Client: How can an antibody cover a largely helical site where leucines lie among acids and amides, burying the grease without stranding the polar groups? The target is a cytoplasmic protein from Pseudomonadota.

Target: MKPEDLHRLVTMQMPYGKYKGRLLADLPGNYLNWFAREGFPPGEIGRLLALMQELDHNGLKPLLDPLRVPGQR

Starting antibody Fv: VH: QVQLVQSGAEVKKPGSSVKVSCKASGYTSTGYVIHWVRQAPGQGLEWMGIILTRVGMIYYNQRFKGRVTITADESTSTAYMELSSLRSEDTAVYYCARNPPYEAPILYWGQGTLVTVSS VL: DIVMTQTPLSLSVTPGQPASISCRSSQSLDNSLLELYLHWYLQKPGQSPQLLIYKVSKRASGVPDRFSGSGSGTDFTLKISRVEAEDVGVYYCMQVQLLTYTFGQGTKLEIK

Modelled complex:
Amino acid sequence: MKPEDLHRLVTMQMPYGKYKGRLLADLPGNYLNWFAREGFPPGEIGRLLALMQELDHNGLKPLLDPLRVPGQR
Amino acid sequence: QVQLVQSGAEVKKPGSSVKVSCKASGYTSTGYVIHWVRQAPGQGLEWMGIILTRVGMIYYNQRFKGRVTITADESTSTAYMELSSLRSEDTAVYYCARNPPYEAPILYWGQGTLVTVSS
Amino acid sequence: DIVMTQTPLSLSVTPGQPASISCRSSQSLDNSLLELYLHWYLQKPGQSPQLLIYKVSKRASGVPDRFSGSGSGTDFTLKISRVEAEDVGVYYCMQVQLLTYTFGQGTKLEIK
């Protein structure tokens, strides 16, 4: 897990599911918690979802805002 | 109930290393973070670093980069802080600490571990 | 890198009198967030630190209402409206920016 992965959370979009197209950093906490209970997907997306869930659960999600590209959702 | 229980006090010689453990209890299956904070006698709090225990992401205070190694063992719910090349000024109480759910400020603190570095 | 500077470093207060502690950051803590991540801790003698105030002005659970926080930009203040004997200890401000936590140097409060 590397520091540049934080930047991916605010640039990468969810590739499937209920929130397809939404930035990983904008996924709802209950959706992230669902993955934590049921298992994160294999590969890069699962790794980043696990990172995002851990940041969110520990109150660190808003600290990603300085990394966001202006005008991006 | 969240508790953080640290390993006991240690006396070390200059140039050696120390590894302090921090066992978390009362936790959930969700990931949590562990901070390490130290306090030299009569001095203020100094943040050393943070580990995201599930994903293994670590951030160090730059003052300690190169001498501090923070790790976690999820199977035993234990985090570790190792400080190498010890000097007398590393004599301090070392705390582990944890955030509450969904909020950034540190809330839960271990009891502290005194590390004394003397010749 | 943000440096947090507290003043005074020590104060001695008669019980029942007010106290005020300042915390200044080397950079503005204002950002695009609606809330500022500036917190206050008390470390009583022989104890681990405890959270008093979070996000500038919100009292932590169980903290008496005689404690209040305020501020913005670079300047933040913790006030105790009436100091009690149990308030003795060292007070720290702390800021959070992108997974980096920084404490002020501390303010020791003593009873006169």

Consultant: Every structure and outcome here is predicted, not measured. H: and L: mark the antibody's heavy and light chains, each numbered sequentially, and unprefixed residues are the target's.

Client: Do H:Arg54Thr, H:Val55Tyr, H:Pro101Leu and L:Leu99Trp together sacrifice binding strength?

Consultant: Yes, predicted strength falls sharply. In CDR-H2, H:Arg54 originally meets Phe40 and Gln53, while H:Val55 nestles against Met1, Ala50 and Leu51. In the CDR3 loops, H:Pro101 touches His57 and L:Leu99 touches Leu60. Three enlargements may crowd the interface, but no reliable pose emerges to confirm that.

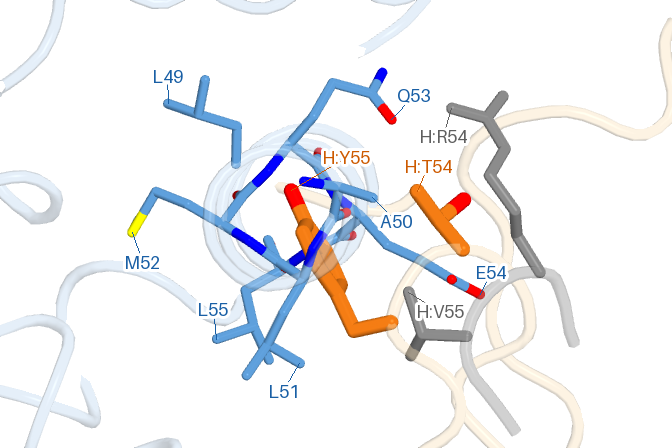
H:Val55Tyr and H:Arg54Thr are overlaid on the earlier pose near Ala50, Leu51 and Gln53, with old side chains gray, new ones orange and target residues blue. The close-ups each come from a single predicted structure, whose polar contacts are dashed; the text counts only contacts that most of the models share.

Client: Might H:Arg54Trp with H:Glu103Leu make a weaker binder?

Consultant: Yes, a much weaker one in prediction. A bulky ring replaces the arginine that hydrogen-bonds to Gln53, and CDR-H3 loses an acid grazing Asn58 and Gly59. The variant's placement is uncertain, and so is the cause.

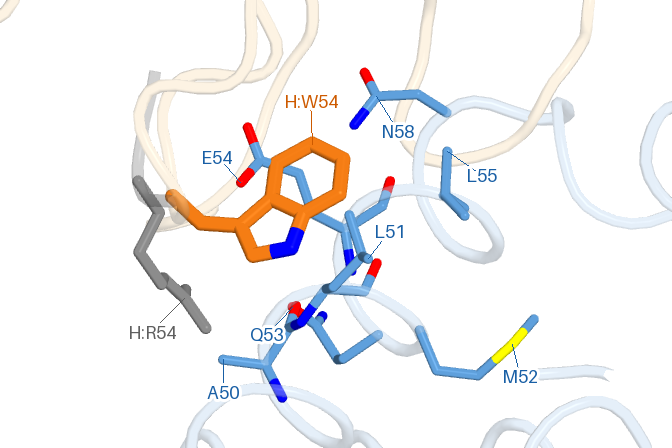
H:Arg54Trp is overlaid on the earlier pose near Gln53 and Glu54.

Client: Is the H:Arg54Glu, H:Tyr102Leu variant stronger than the running best?

Consultant: No, it is predicted to be far weaker, with no dependable pose. H:Tyr102 in CDR-H3 hydrogen-bonds to Asn33 and lies against Asp56 and His57. Leucine lacks its ring and hydroxyl, and the new glutamate might repel Glu54.

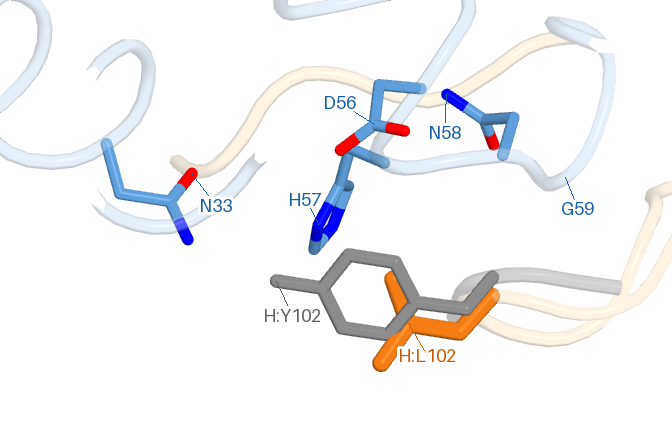
H:Tyr102Leu is shown with Asn33, Asp56 and His57.

Client: Is H:Thr53Arg with H:Ala104Trp a gain or a loss?

Consultant: A large predicted loss. Position H:53 keeps its backbone hydrogen bond to Glu54. H:Ala104 only skims Asn58, Gly59 and Leu60, whereas tryptophan reaches Pro62. These contacts don't explain the drop, though the extra bulk may strain the loops.

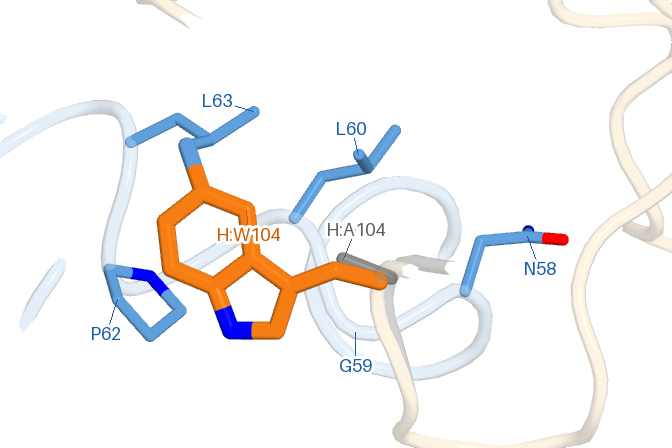
H:Ala104Trp is shown with Asn58, Leu60 and Pro62.

Client: With H:Tyr32Arg, L:Leu33Gly, L:Tyr37Val and L:Tyr101Phe, does the antibody bind less well?

Consultant: Yes, far less well by computation, and its pose is unresolved. In CDR-L1, L:Leu33 covers Pro62 and Asp65, and L:Tyr37 covers Pro62 and Leu63, so shrinking both plausibly removes support. The other two tyrosines make only glancing contact.

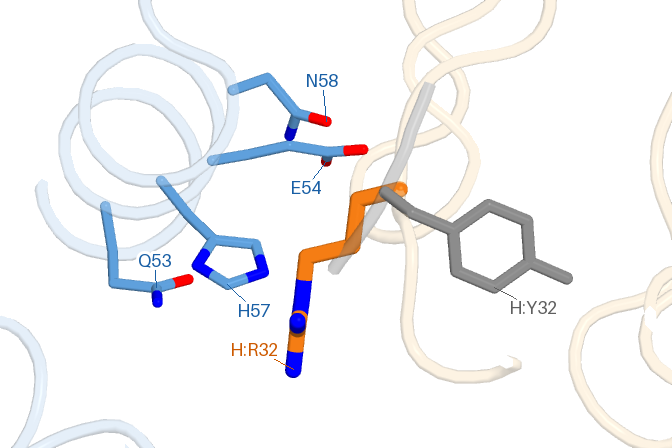
H:Tyr32Arg is shown with Glu54 and Asn58.

Client: Assess whether H:Arg54Leu with L:Val96Ser damages binding.

Consultant: It doesn't; predicted binding improves, and this becomes the running best. H:Leu54 trades arginine's Phe40 and Gln53 contacts for packing against Ala50 and Glu54, keeping the backbone bond to Glu54. In CDR-L3, serine gives up valine's Leu63 contact. Elsewhere, H:Tyr102 gains a hydrogen bond to His57 as H:Thr30 loses one. A moderate nonpolar side chain may suit this helix face, but neither mutation is tested alone.

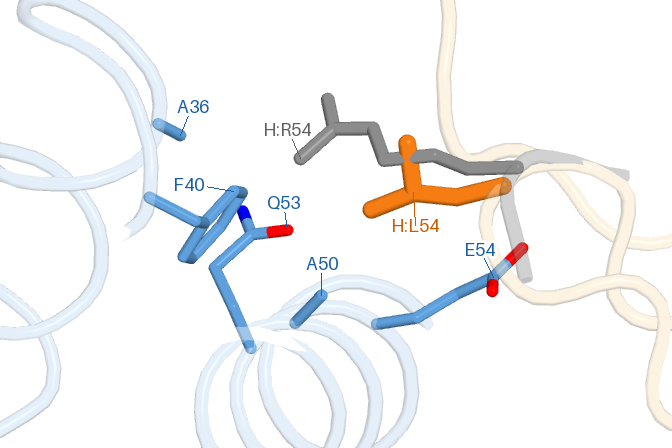
H:Arg54Leu is shown with Phe40, Ala50, Gln53 and Glu54.

Client: Do H:Val33Ala and H:Met57Leu sacrifice strength?

Consultant: Yes, modelled strength drops. H:Ala33 in CDR-H1 still touches Asn58 and adds a backbone bond to it. H:Leu57 in CDR-H2 retains Met1, Leu6 and Leu51, adding Lys2 and Pro3. However, H:Leu54 loses its packing against Ala50 and Glu54, which may outweigh those gains.

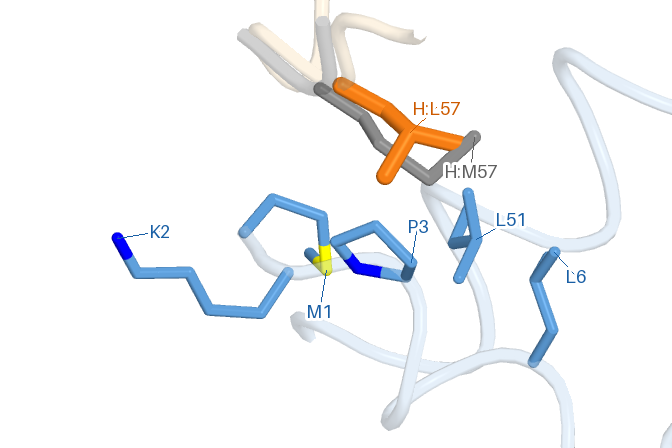
H:Met57Leu is shown with Met1, Pro3, Leu6 and Leu51.

Client: Would H:Gly31Ser, H:Leu52Phe, H:Ala104Pro and L:Ser32Ala make it weaker?

Consultant: Stronger, in fact, by prediction, so all four carry forward. H:Ser31 in CDR-H1 keeps glycine's backbone bond to Asn58, hydrogen-bonds to Gln53 and touches His57. H:Phe52 in CDR-H2 spans Leu55 as well as Glu54 and Leu60, plausibly covering the leucine patch better. H:Pro104 only brushes the target, and L:Ala32 forfeits hydrogen bonds to Asp65 and Arg73. Credit belongs to the whole step.

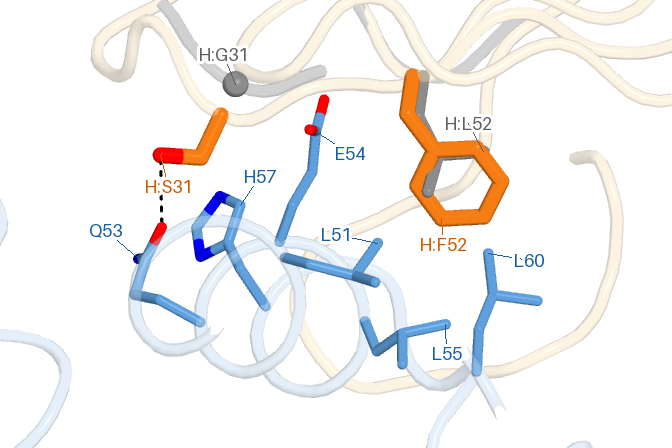
H:Leu52Phe and H:Gly31Ser are shown with Gln53, Leu55, His57 and Leu60.

Client: Is a variant with H:Ser29His, H:Phe52His, H:Met57Leu and H:Pro101Leu stronger than the running best?

Consultant: No, it is computed to be far weaker and cannot be placed reliably. Histidine is more polar than the phenylalanine covering Leu55 and Leu60, and replacing the proline against His57 may loosen CDR-H3. The methionine against the target's N-terminus changes too, as does the peripheral H:Ser29.

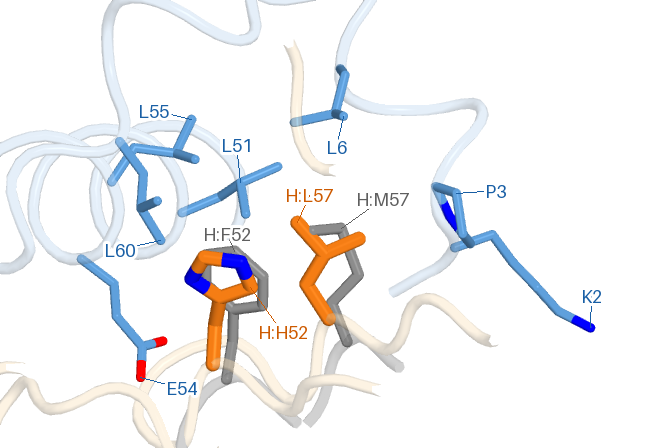
H:Met57Leu and H:Phe52His are overlaid on the earlier pose near Leu6, Leu55 and Leu60.

Client: In your view, is H:Phe52Leu with H:Glu103Leu a gain or a loss?

Consultant: Seemingly a loss, on the predictions. H:Leu52 holds Glu54 and Leu55 but misses Leu60, which H:Val33 also releases. Position H:103 stays marginal. Poorer coverage of Leu60 is a reasonable explanation, although removing the charge could contribute.

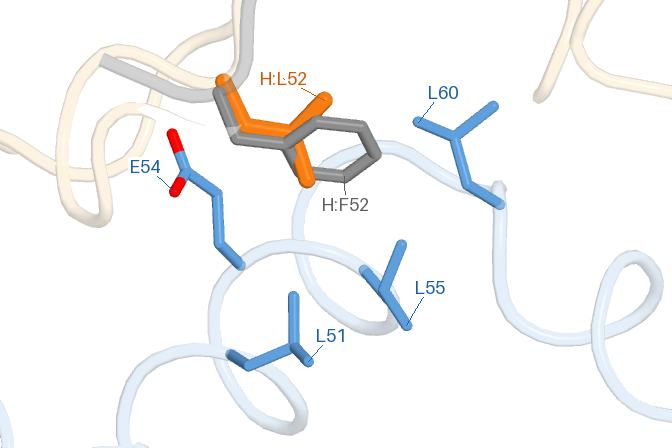
H:Phe52Leu is shown with Glu54, Leu55 and Leu60.

Client: Does it bind less well with H:Leu54Phe, H:Met57Phe, H:Asn99Thr and L:Asp30Leu?

Consultant: Yes, expected binding is far poorer, with no trustworthy pose. Rigid rings replace two well-packed CDR-H2 side chains, and threonine may be too short to reproduce the hydrogen bond from H:Asn99 in CDR-H3 to the Asn58 backbone. L:Asp30 has no lasting contact to lose.

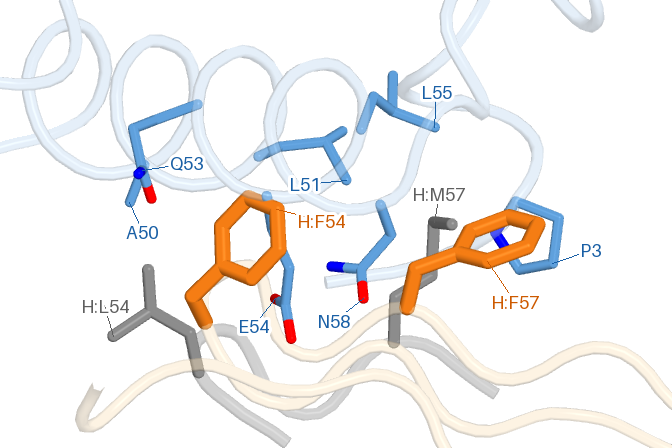
H:Met57Phe and H:Leu54Phe are overlaid on the earlier pose near Pro3, Ala50 and Leu51.

Client: Assess whether H:Glu103Leu with H:Pro104Gln damages binding.

Consultant: It does; predicted binding suffers badly. Both original residues merely brush Asn58 and Gly59, and their replacements touch even less. Contacts explain little here, so the shape of CDR-H3 may be what matters.

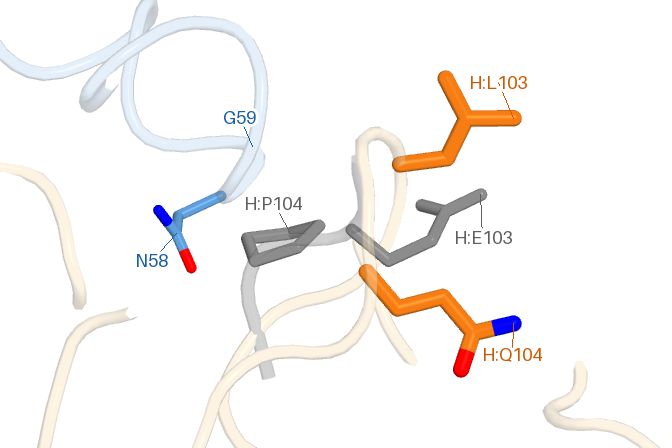
H:Pro104Gln and H:Glu103Leu are shown with Asn58 and Gly59.

Client: Do L:Asn31Ala and L:Tyr101Phe sacrifice strength?

Consultant: No, computed strength improves, and both join the running best. Position L:31 makes no persistent contact either way. In CDR-L3, L:Tyr101 hardly reaches Leu60, whereas phenylalanine settles against Leu60 and Leu63. Shedding the hydroxyl probably suits these leucines, though the effect isn't isolated, and the same mutation appears with different partners in an earlier losing step.

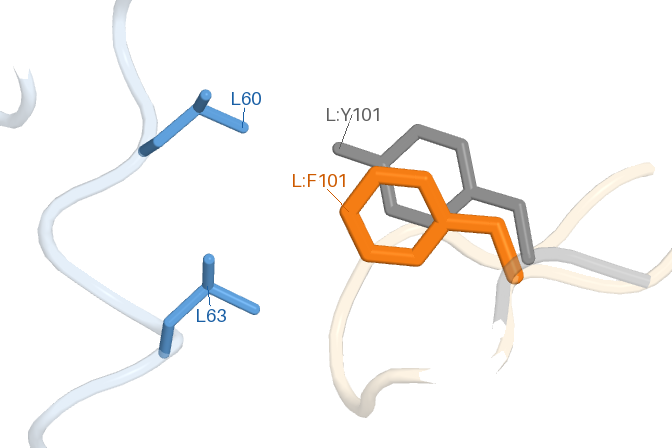
L:Tyr101Phe is shown with Leu60 and Leu63.

Client: I wonder whether H:Phe52Arg, H:Tyr102Asp, L:Tyr37Trp and L:Leu99Ile make a weaker binder.

Consultant: Yes, far weaker in the modelling, which finds no convincing pose. Arginine would bring charge to Leu55 and Leu60, and aspartate would put an acid beside Asp56. The light-chain mutations also reshape side chains resting on Pro62 and Leu63. Any of these could hurt.

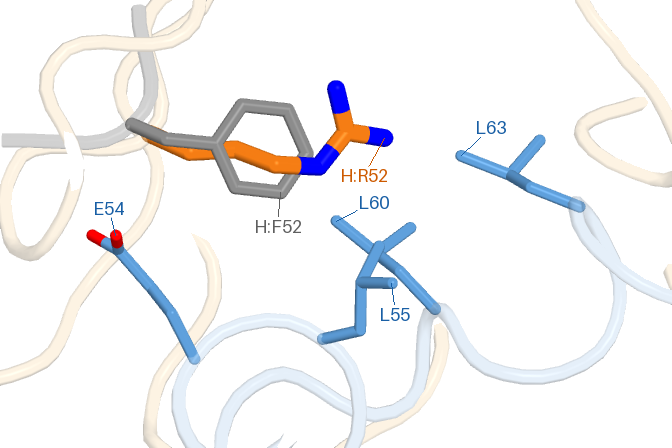
H:Phe52Arg is overlaid on the earlier pose near Glu54, Leu55 and Leu60.

Client: Is the H:Leu54Tyr, H:Tyr102Asn variant stronger than the running best?

Consultant: No, it is predicted to be much weaker. H:Tyr54 keeps Phe40, Ala50 and its backbone bond but stops packing against Glu54. H:Asn102 retains only the backbone pairing with His57, losing the Asn33 bond and the packing against Asp56 and His57. Backbone bonds alone appear insufficient.

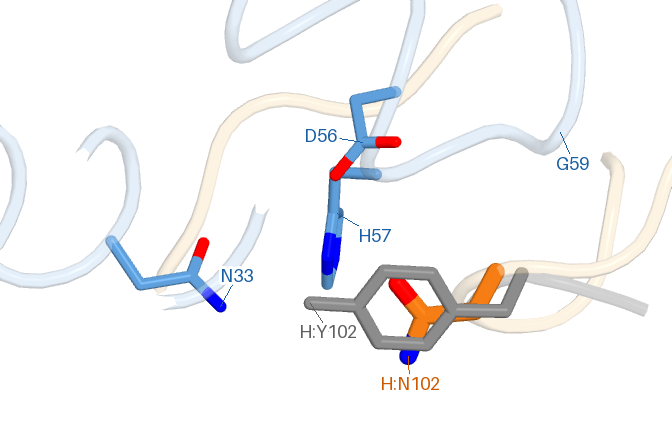
H:Tyr102Asn is shown with Asn33, Asp56 and His57.

Client: Would you call H:Met57Glu with L:Gln97Lys a gain or a loss?

Consultant: A heavy loss, as computed. Methionine lies across Met1, Lys2, Pro3, Leu6 and Leu51. Glutamate abandons that packing, forming a salt bridge with Arg47 but approaching the like charge of Asp5. Neither the bridge nor the new Pro66 contact from L:Lys97 in CDR-L3 seems to compensate.

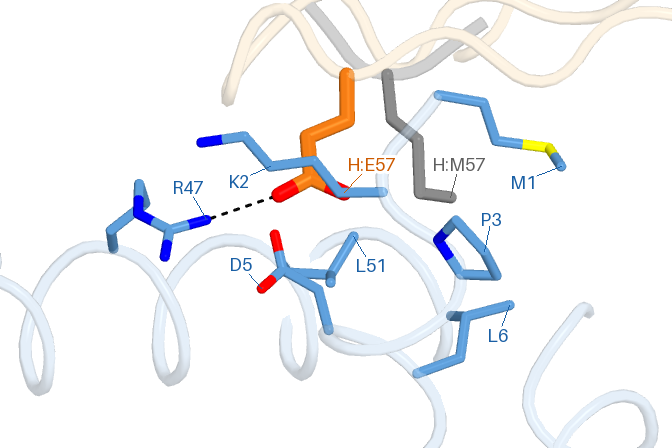
H:Met57Glu is shown with Met1, Asp5, Leu6 and Arg47.

Client: Does the H:Val33Ala, H:Met57Phe variant bind less well than the running best?

Consultant: Yes, much less well in prediction. Phenylalanine touches the same residues as methionine, but alanine falls short of Leu60. H:Ser31 also loses its Gln53 bond, and H:Leu54 leaves Phe40 and Ala50. Either mutation might shift the neighbouring loops.

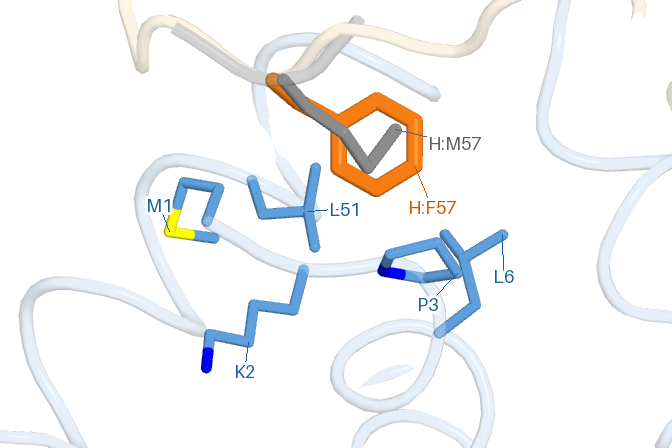
H:Met57Phe is shown with Met1, Pro3, Leu6 and Leu51.

Client: Which design is best overall?

Consultant: The one carrying H:Gly31Ser, H:Leu52Phe, H:Arg54Leu, H:Ala104Pro, L:Asn31Ala, L:Ser32Ala, L:Val96Ser and L:Tyr101Phe. It is predicted to bind far better than the start, with a confidently modelled interface.

Its sequence: VH: QVQLVQSGAEVKKPGSSVKVSCKASGYTSTSYVIHWVRQAPGQGLEWMGIIFTLVGMIYYNQRFKGRVTITADESTSTAYMELSSLRSEDTAVYYCARNPPYEPPILYWGQGTLVTVSS VL: DIVMTQTPLSLSVTPGQPASISCRSSQSLDAALLELYLHWYLQKPGQSPQLLIYKVSKRASGVPDRFSGSGSGTDFTLKISRVEAEDVGVYYCMQSQLLTFTFGQGTKLEIK

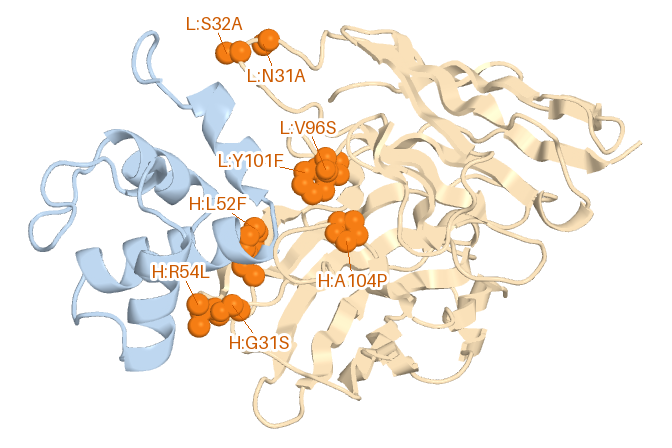
The whole final complex shows the target in pale blue and the binder in pale orange, with side chains that differ from the start as orange spheres.

Client: What does this target want from a binder?

Consultant: The predictions favor a hydrogen-bonded centre flanked by fitted nonpolar side chains. The backbone of H:53 to H:55 bonds to Glu54, while H:Ser31, H:Val33 and H:Asn99 hold Asn58. H:Pro101 and H:Tyr102 cover His57, and the tyrosine also reaches Asn33.

Around that centre, they favor phenylalanine at H:52 and L:101 over Leu55, Leu60 and Leu63, aliphatic residues at H:54 and H:55, and flexible methionine at H:57 against the target's N-terminus. L:Leu33, L:Tyr37, L:Leu98 and L:Leu99 line the stretch from Pro62 to Pro66.

They disfavor charge at H:52 or H:57, aromatic rings at H:54 or H:57, shrinking H:Val33, replacing H:Tyr102, and leucine at H:103. Because every step combines mutations, each of these preferences remains an inference.